# Designing a minibinder against an Arc family DNA-binding protein

The target was an Arc family DNA-binding protein from Delftia acidovorans.

Target sequence: MASEDVQTNLRLPSELKERLVASAAANNRSLSAEVASRLEASFAGSTEAQDLKNEMLLTRLHLQVSRAEQALLEAKATERDLLDIFEMLNGARAPKDDVEEANQDHLQALQRVRLAEEHVARLRAELDRLEARIGTGAGA

Starting binder sequence: MLSEEEKEELIRRIEEGFEEFWEELEELLEGLSEEEKERIRRKFKKWSAAFLKVFRKYPSAEAEEQFQYFKEKFLKVLKR

Predicted starting complex, target first:
């Protein structure tokens, strides 16, 4: 079924027009049909390129979140071990300087846990924003 | 005050105590997956290294009592 075609005048570089004319002849169709076909493919390719870009960004960010979550789990395990060691040395009445050293090691590990929690939260917020942007763009 | 020979003997006994305790733990851990056993081995290695680091610097006549406390605490932590 024919759609409503609209006349549009364009100025093109002569070399480009010659290429389009040659391609139209090779495809056995009018210049207008050749241009319309190439413009439709360009829009489809632009959408496909955007979809691929979005998929790549999502994949990369998901990987970053997963790595950050693994690092958080490892930091929590280390913090728990150091807390337990501090409590063990304290209860065994190890010298005060050694007990305090173990306490400081534990507090440093706790700070690393808190920093890792903040990092995961930042990456998850970034992922949420990306997913919302892609959903909005897909709907538009 | 402990002589150098007495300190060396005390250190040796405590080190042997750690080896004996690990052997007892391995029997208790029979039936666990190899992954779980390896997790417990790593924890034991970290804890015993921390204890021995301090103990070798400051051998104490209370060493056997301190070692008993280590064993009790370690077992409690494994139960969590």

All structures and binding effects described here were predicted by computation, and none was measured.

## Contacts from target D84 to P95

The first mutant made the binder edits F51L+Y58P+E65Q+R80K. F51 had rested against target M88 and Y58 against target P95. E65 had formed a salt bridge with target R93, and binder R80 one with target D84, while also lying against the target's own R80. This mutant was predicted to engage the target far less tightly than the incumbent, here the starting design. It could not be placed reliably on the target, and no single edit could be blamed.

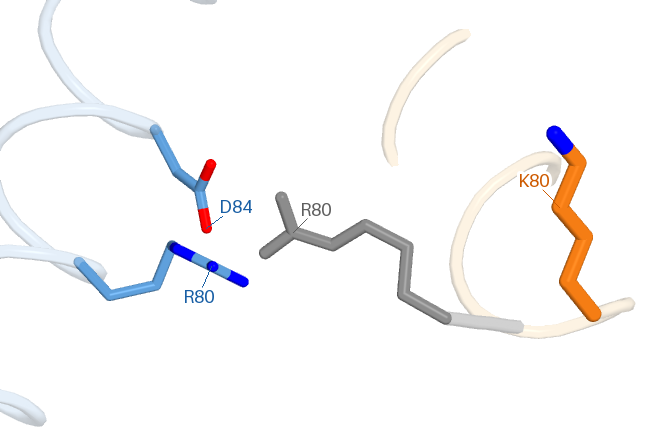
Binder edit R80K, laid onto the earlier design's pose near target R80 and D84, with the old side chain gray, the new one orange and target residues blue. Only one of the repeated predictions is pictured each time, with dashes for its possible hydrogen bonds; a bond that most other predictions lack is treated as absent in the text.

K73F changed a helix 3 lysine that paired with target E87 and leaned on target M88. The predicted call was enhanced binding, and this mutant became the incumbent. F73 gave up the salt bridge but lay against both residues. Its ring probably covered the methionine and the glutamate's carbon stem well enough to outweigh an ion pair, which is often worth little when exposed to water.

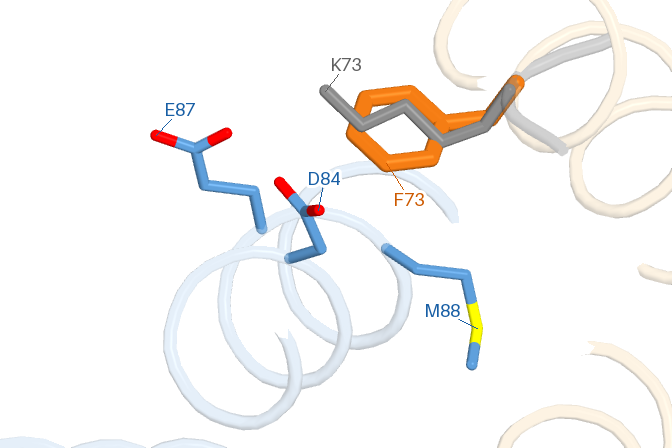
Binder edit K73F with target D84, E87 and M88.

Q66V replaced a helix 3 glutamine that hydrogen-bonded to the backbone of target A92. Computed binding was greatly weakened relative to the incumbent, and no trustworthy complex emerged. Valine's short side chain cannot form that bond, and its branching is unfavorable in a helix, so either may have contributed.

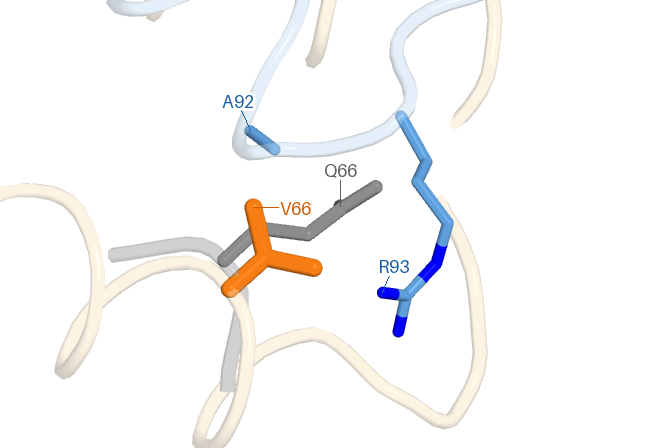
Binder edit Q66V with target A92 and R93.

The binder was next changed by F70L, at a helix 3 ring touching target M88. What followed for predicted binding was impairment. L70 still reached M88, while elsewhere binder K43 gained a salt bridge to target D84 and binder R80 lost its close approach to target R80. Those shifts looked helpful, so the likelier cause was that leucine fitted the methionine less fully than phenylalanine.

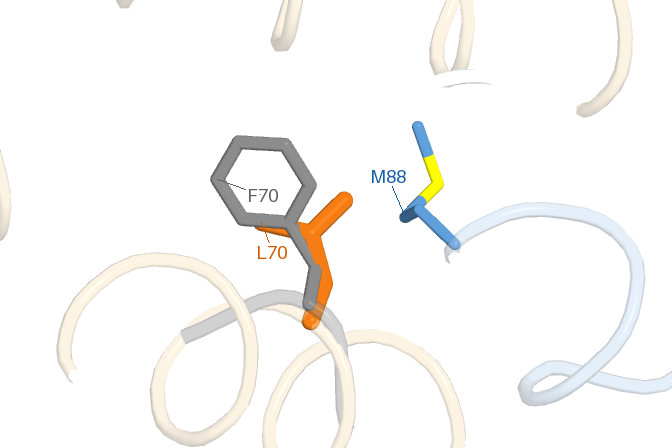
Binder edit F70L with target M88.

E65R reversed the charge of the helix 3 glutamate paired with target R93. The binder bearing it was expected to engage the target about as tightly as the incumbent, which stayed in place. R65 now stood near a like charge at no evident cost. The original pair probably contributed little, as long, exposed side chains can adjust to each other in water.

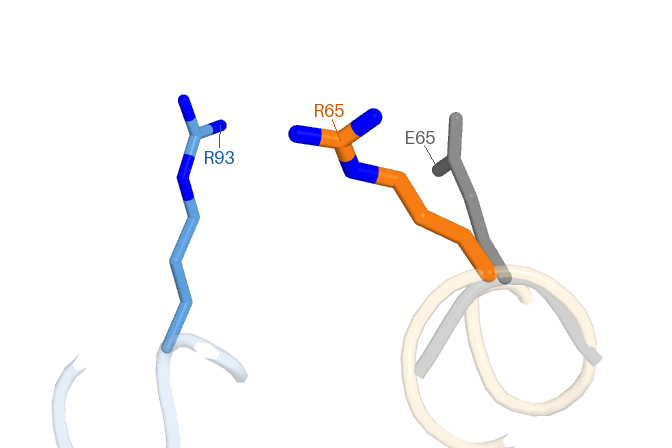
Binder edit E65R with target R93.

## The surface around target M88

A50L+F51Y+E65D+Y69L altered both contacting helices. A50 had touched target I85, F51 target M88, and E65 target R93, while Y69 had spanned target M88, G91 and A92. The prediction was a severe reduction in binding, with no dependable arrangement of the two chains. Given the tolerance of position 65 for a charge reversal, crowding at 50 or 51, or loss of the ring at 69, seemed more plausible causes, though they could not be separated.

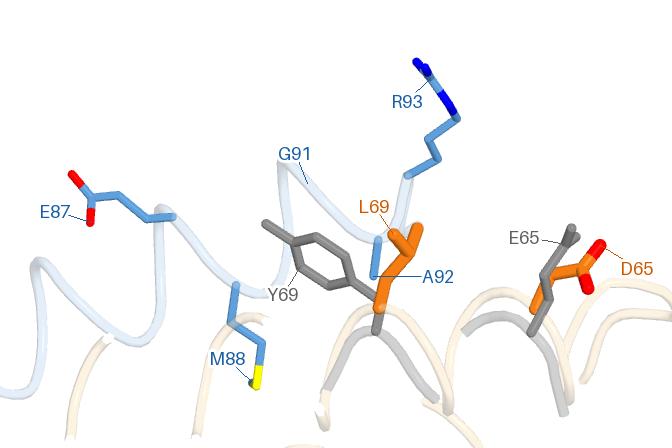
Binder edits Y69L and E65D with target E87, M88, G91, A92 and R93.

In A50G+V54N+E62D+F73Y, the outgoing residues were A50 against target I85, V54 against target L89 and D98, E62 paired with target R93, and F73 against target E87 and M88. Modelled binding fell far below the incumbent's, and the binder's position was left uncertain. Glycine can loosen a helix, and asparagine and tyrosine added polar groups at nonpolar contacts, but their individual effects remained unknown.

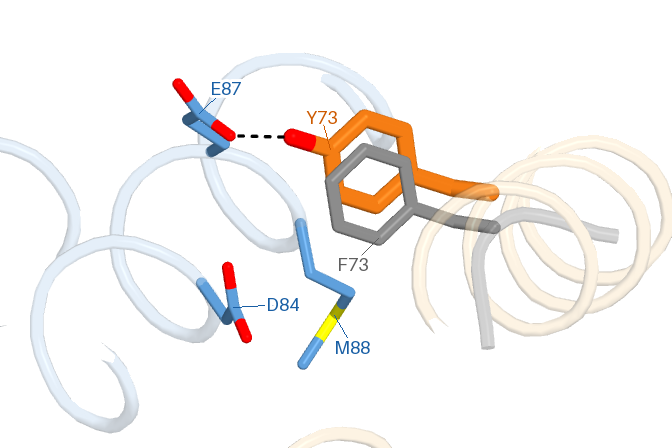
Binder edit F73Y with target D84, E87 and M88.

F73R changed the ring lying over target E87 and M88 on its own. The computed consequence was impaired binding. R73 restored the salt bridge to E87 and still touched M88, much as the original lysine had. Both positive residues thus fell short of phenylalanine, suggesting that this position valued nonpolar coverage above charge pairing, even beside an acid.

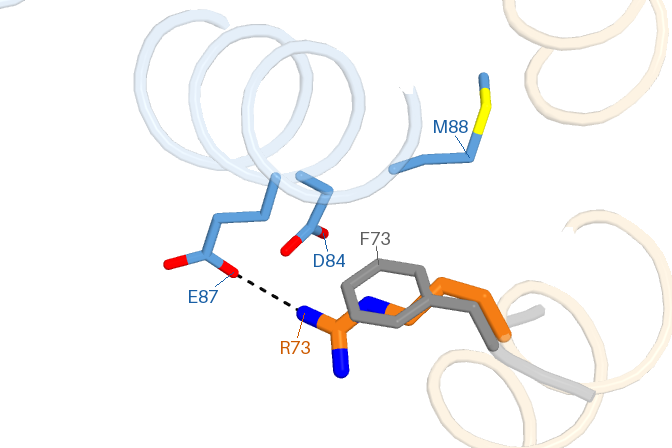
Binder edit F73R with target D84, E87 and M88.

Y69Q removed the helix 3 ring that spanned target M88, G91 and A92. This binder was predicted to hold the target much less tightly than the incumbent, and the modelling settled on no credible complex. Glycine and alanine leave a shallow surface that a flat ring can cover. A narrow, flexible glutamine presumably could not do the same.

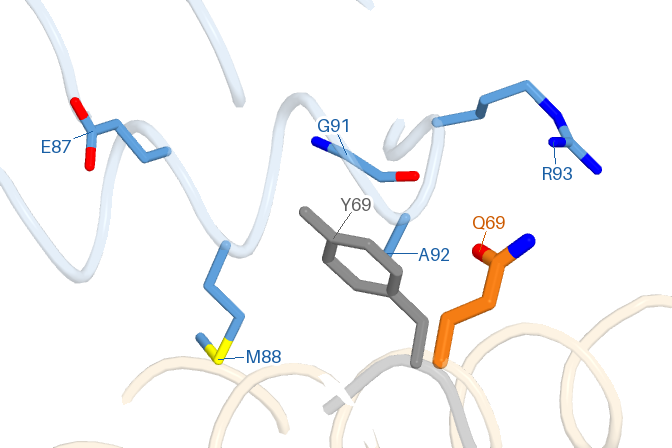
Binder edit Y69Q with target E87, M88, G91, A92 and R93.

## The acidic edges at target D84 and D98

R80W replaced the binder's terminal arginine, which bridged to target D84 and sat near target R80. The predicted call was reduced binding. W80 made no lasting contact with the target. Losing the ion pair apparently cost more than any relief from the nearby positive charge, and the large ring found nothing to cover.

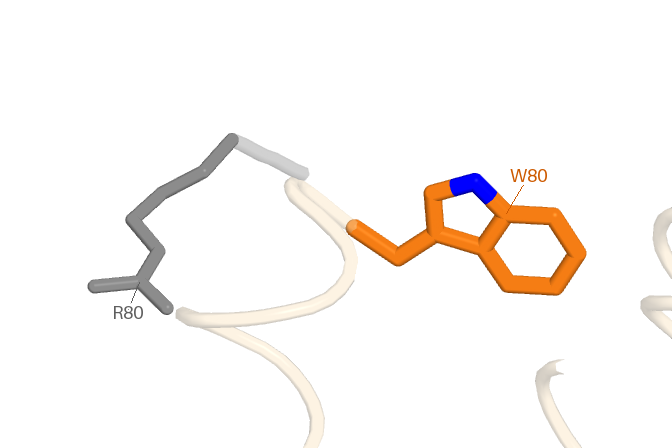
Binder edit R80W, with the old binder laid onto the new pose and no target residue near enough to be drawn.

K57Y exchanged the helix 2 lysine paired with target D98. Binding, as modelled, was weakened relative to the incumbent, and Y57 did not stay in touch with the target. The same kind of swap had helped at 73, but there the lysine already lay against a methionine. Here its only partner was an acid, so its charge was probably the useful part.

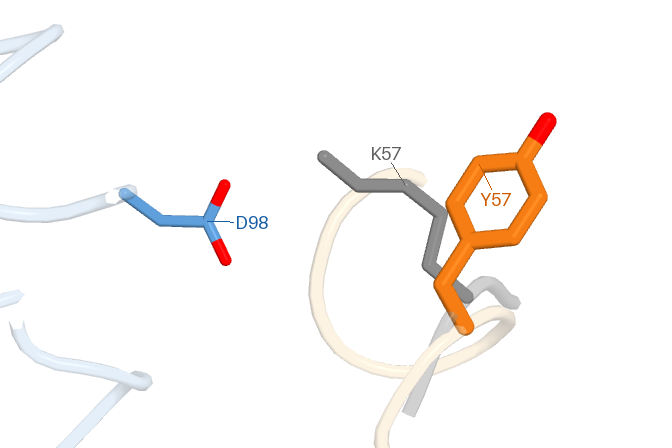
Binder edit K57Y with target D98.

## The binding face of helix 2

V54E altered the valine nestled against target L89 and D98. A large impairment of binding was predicted, and no reliable placement was found. Glutamate would have put a negative charge beside both a hydrophobic leucine and another acid, likely paying for lost hydration and for repulsion at once.

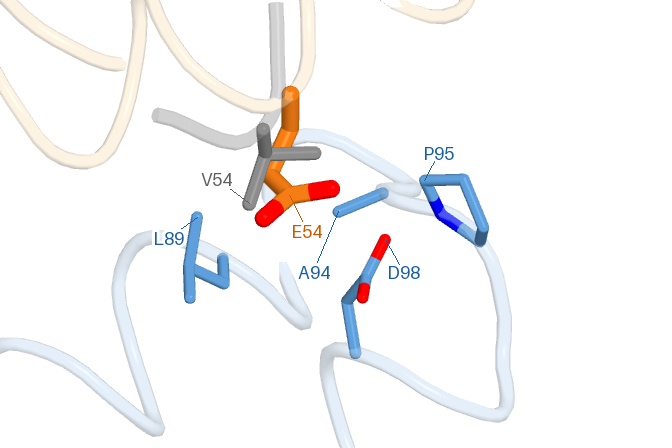
Binder edit V54E with target L89, A94, P95 and D98.

F51R replaced the helix 2 ring that met target M88. The binder bearing it was computed to engage the target far less tightly than the incumbent, without a convincing bound structure. The likely difficulty was burying a charge in a nonpolar patch, where a methionine offered nothing to neutralize it.

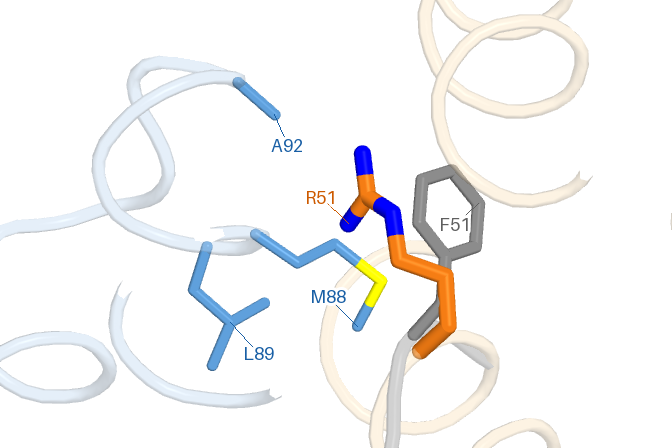
Binder edit F51R with target M88, L89 and A92.

The next mutant was W47E+A50S+Y69W+R80T. W47 had covered target D84, I85 and M88, A50 had met target I85, Y69 had spanned target M88, G91 and A92, and binder R80 had paired with target D84. The prediction called for sharply reduced binding and left the docking unresolved. The edits brought an acid toward D84, removed its partner, added polarity beside I85 and enlarged the ring at 69. Any of these could have mattered.

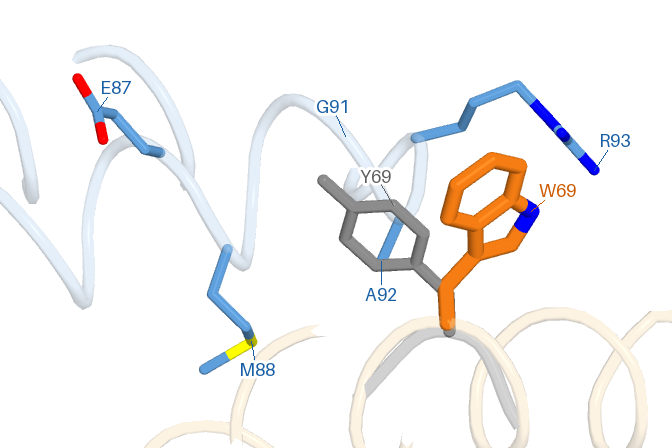
Binder edit Y69W, laid onto the earlier design's pose, with target E87, M88, G91, A92 and R93.

W47N changed only the tryptophan covering target D84, I85 and M88. Predicted binding improved, and this mutant, which retained K73F, became the incumbent. N47 merely grazed those residues. Binder K46 now also lay against target D81, and binder R80 was no longer close to target R80. The contacts did not clearly explain the gain, although a small neutral residue may have let its neighbors settle better. An extensive contact had not proved to be a necessary one.

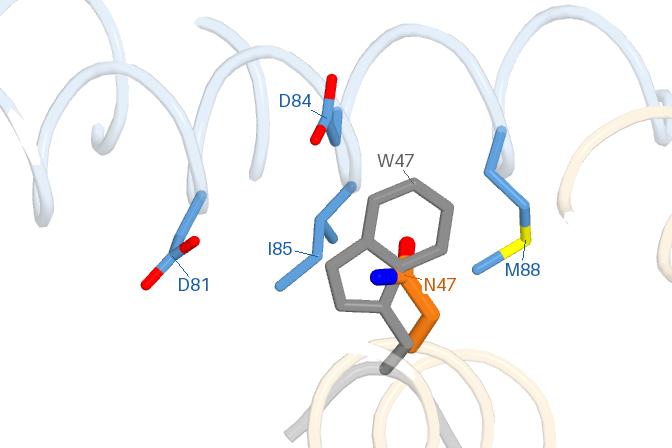
Binder edit W47N with target D81, D84, I85 and M88.

## Opposite target D81 and D84

K43G removed a helix 2 lysine that, in the incumbent, formed a salt bridge with target D84. What followed in the prediction was impaired binding. G43 had no persistent target contact, and binder R80 again approached target R80. The lost ion pair, the renewed repulsion and glycine's tendency to loosen helices were all possible contributors.

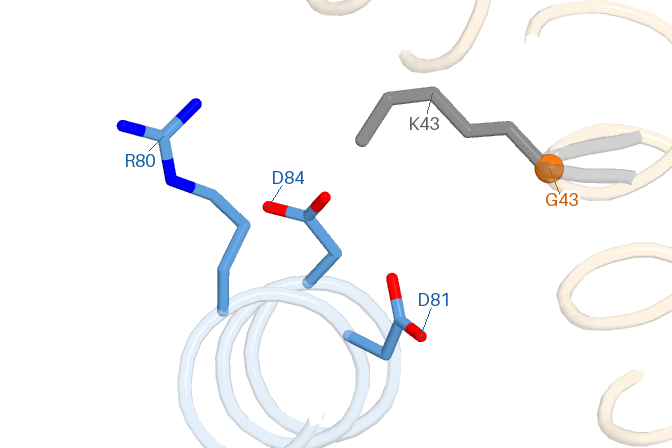
Binder edit K43G with target R80, D81 and D84.

F18V+K46L+Y58H+V77L reached across the binder. F18, in helix 1, had no steady contact with the target. K46 had lain against and paired with target D81, Y58 had rested on target P95, and V77 had only brushed target D84. This mutant was predicted to engage the target more tightly than the incumbent and took its place.

V18 likewise made no steady contact. L46 stayed against D81, while binder R42 took up a salt bridge to that acid. H58 kept the P95 contact and added a hydrogen bond to target D98, and the longer L77 reached D84 more fully. Better surface fit and the new polar contacts plausibly helped, but no edit could be credited alone.

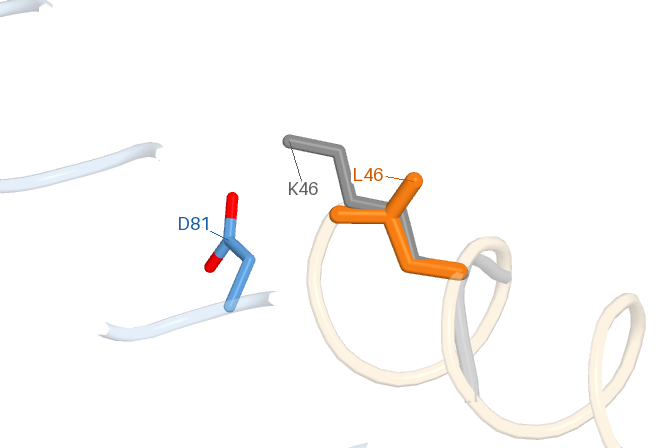
Binder edit K46L with target D81.

In L46H+Q66A+F73L+L77E, L46 had touched target D81 and Q66 had hydrogen-bonded to the backbone of target A92. F73 had covered target D84, E87 and M88, and L77 had met target D84. The predicted call was greatly reduced binding, with no secure placement, so the incumbent stood. The mutant lost the backbone bond, gave up a favorable ring and set an acid beside D84, although the damage could not be apportioned.

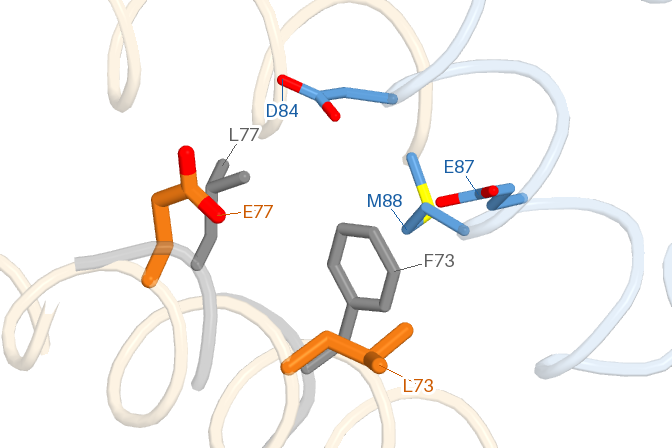
Binder edits F73L and L77E, laid onto the earlier design's pose, with target D84, E87 and M88.

## The interface as a whole

The best design carried F18V+K46L+W47N+Y58H+K73F+V77L. It was predicted to bind far better than the starting design, and its interface was modelled with confidence.

Final binder sequence: MLSEEEKEELIRRIEEGVEEFWEELEELLEGLSEEEKERIRRKFKLNSAAFLKVFRKHPSAEAEEQFQYFKEFFLKLLKR

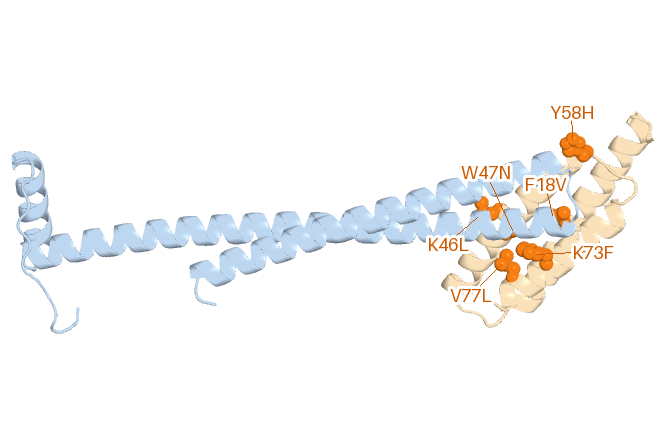
The whole final complex, with the target pale blue, the binder pale orange and side chains that differ from the start shown as orange spheres.

The predictions favored a ring of aromatic binder residues around target M88: F51, Y69, F70 and F73. They also favored a nonpolar V54 against target L89 and a Q66 able to hydrogen-bond to the backbone of target A92. Small A50 remained against target I85, though it was never varied alone.

Around that center, the predictions favored positive binder residues at 43, 57 and 80, near target D84 and D98. Leucines at 46 and 77 and histidine at 58 were supported only as part of a group. Binder position 47 did better with small, neutral asparagine than with tryptophan, while position 65 tolerated either charge.

The changes to avoid, by these predictions, were putting charge at binder positions 51, 54 or 73, giving up the rings at 69 or 70, removing the hydrogen-bonding side chain at 66, and trading the positive edge residues for aromatics or glycine.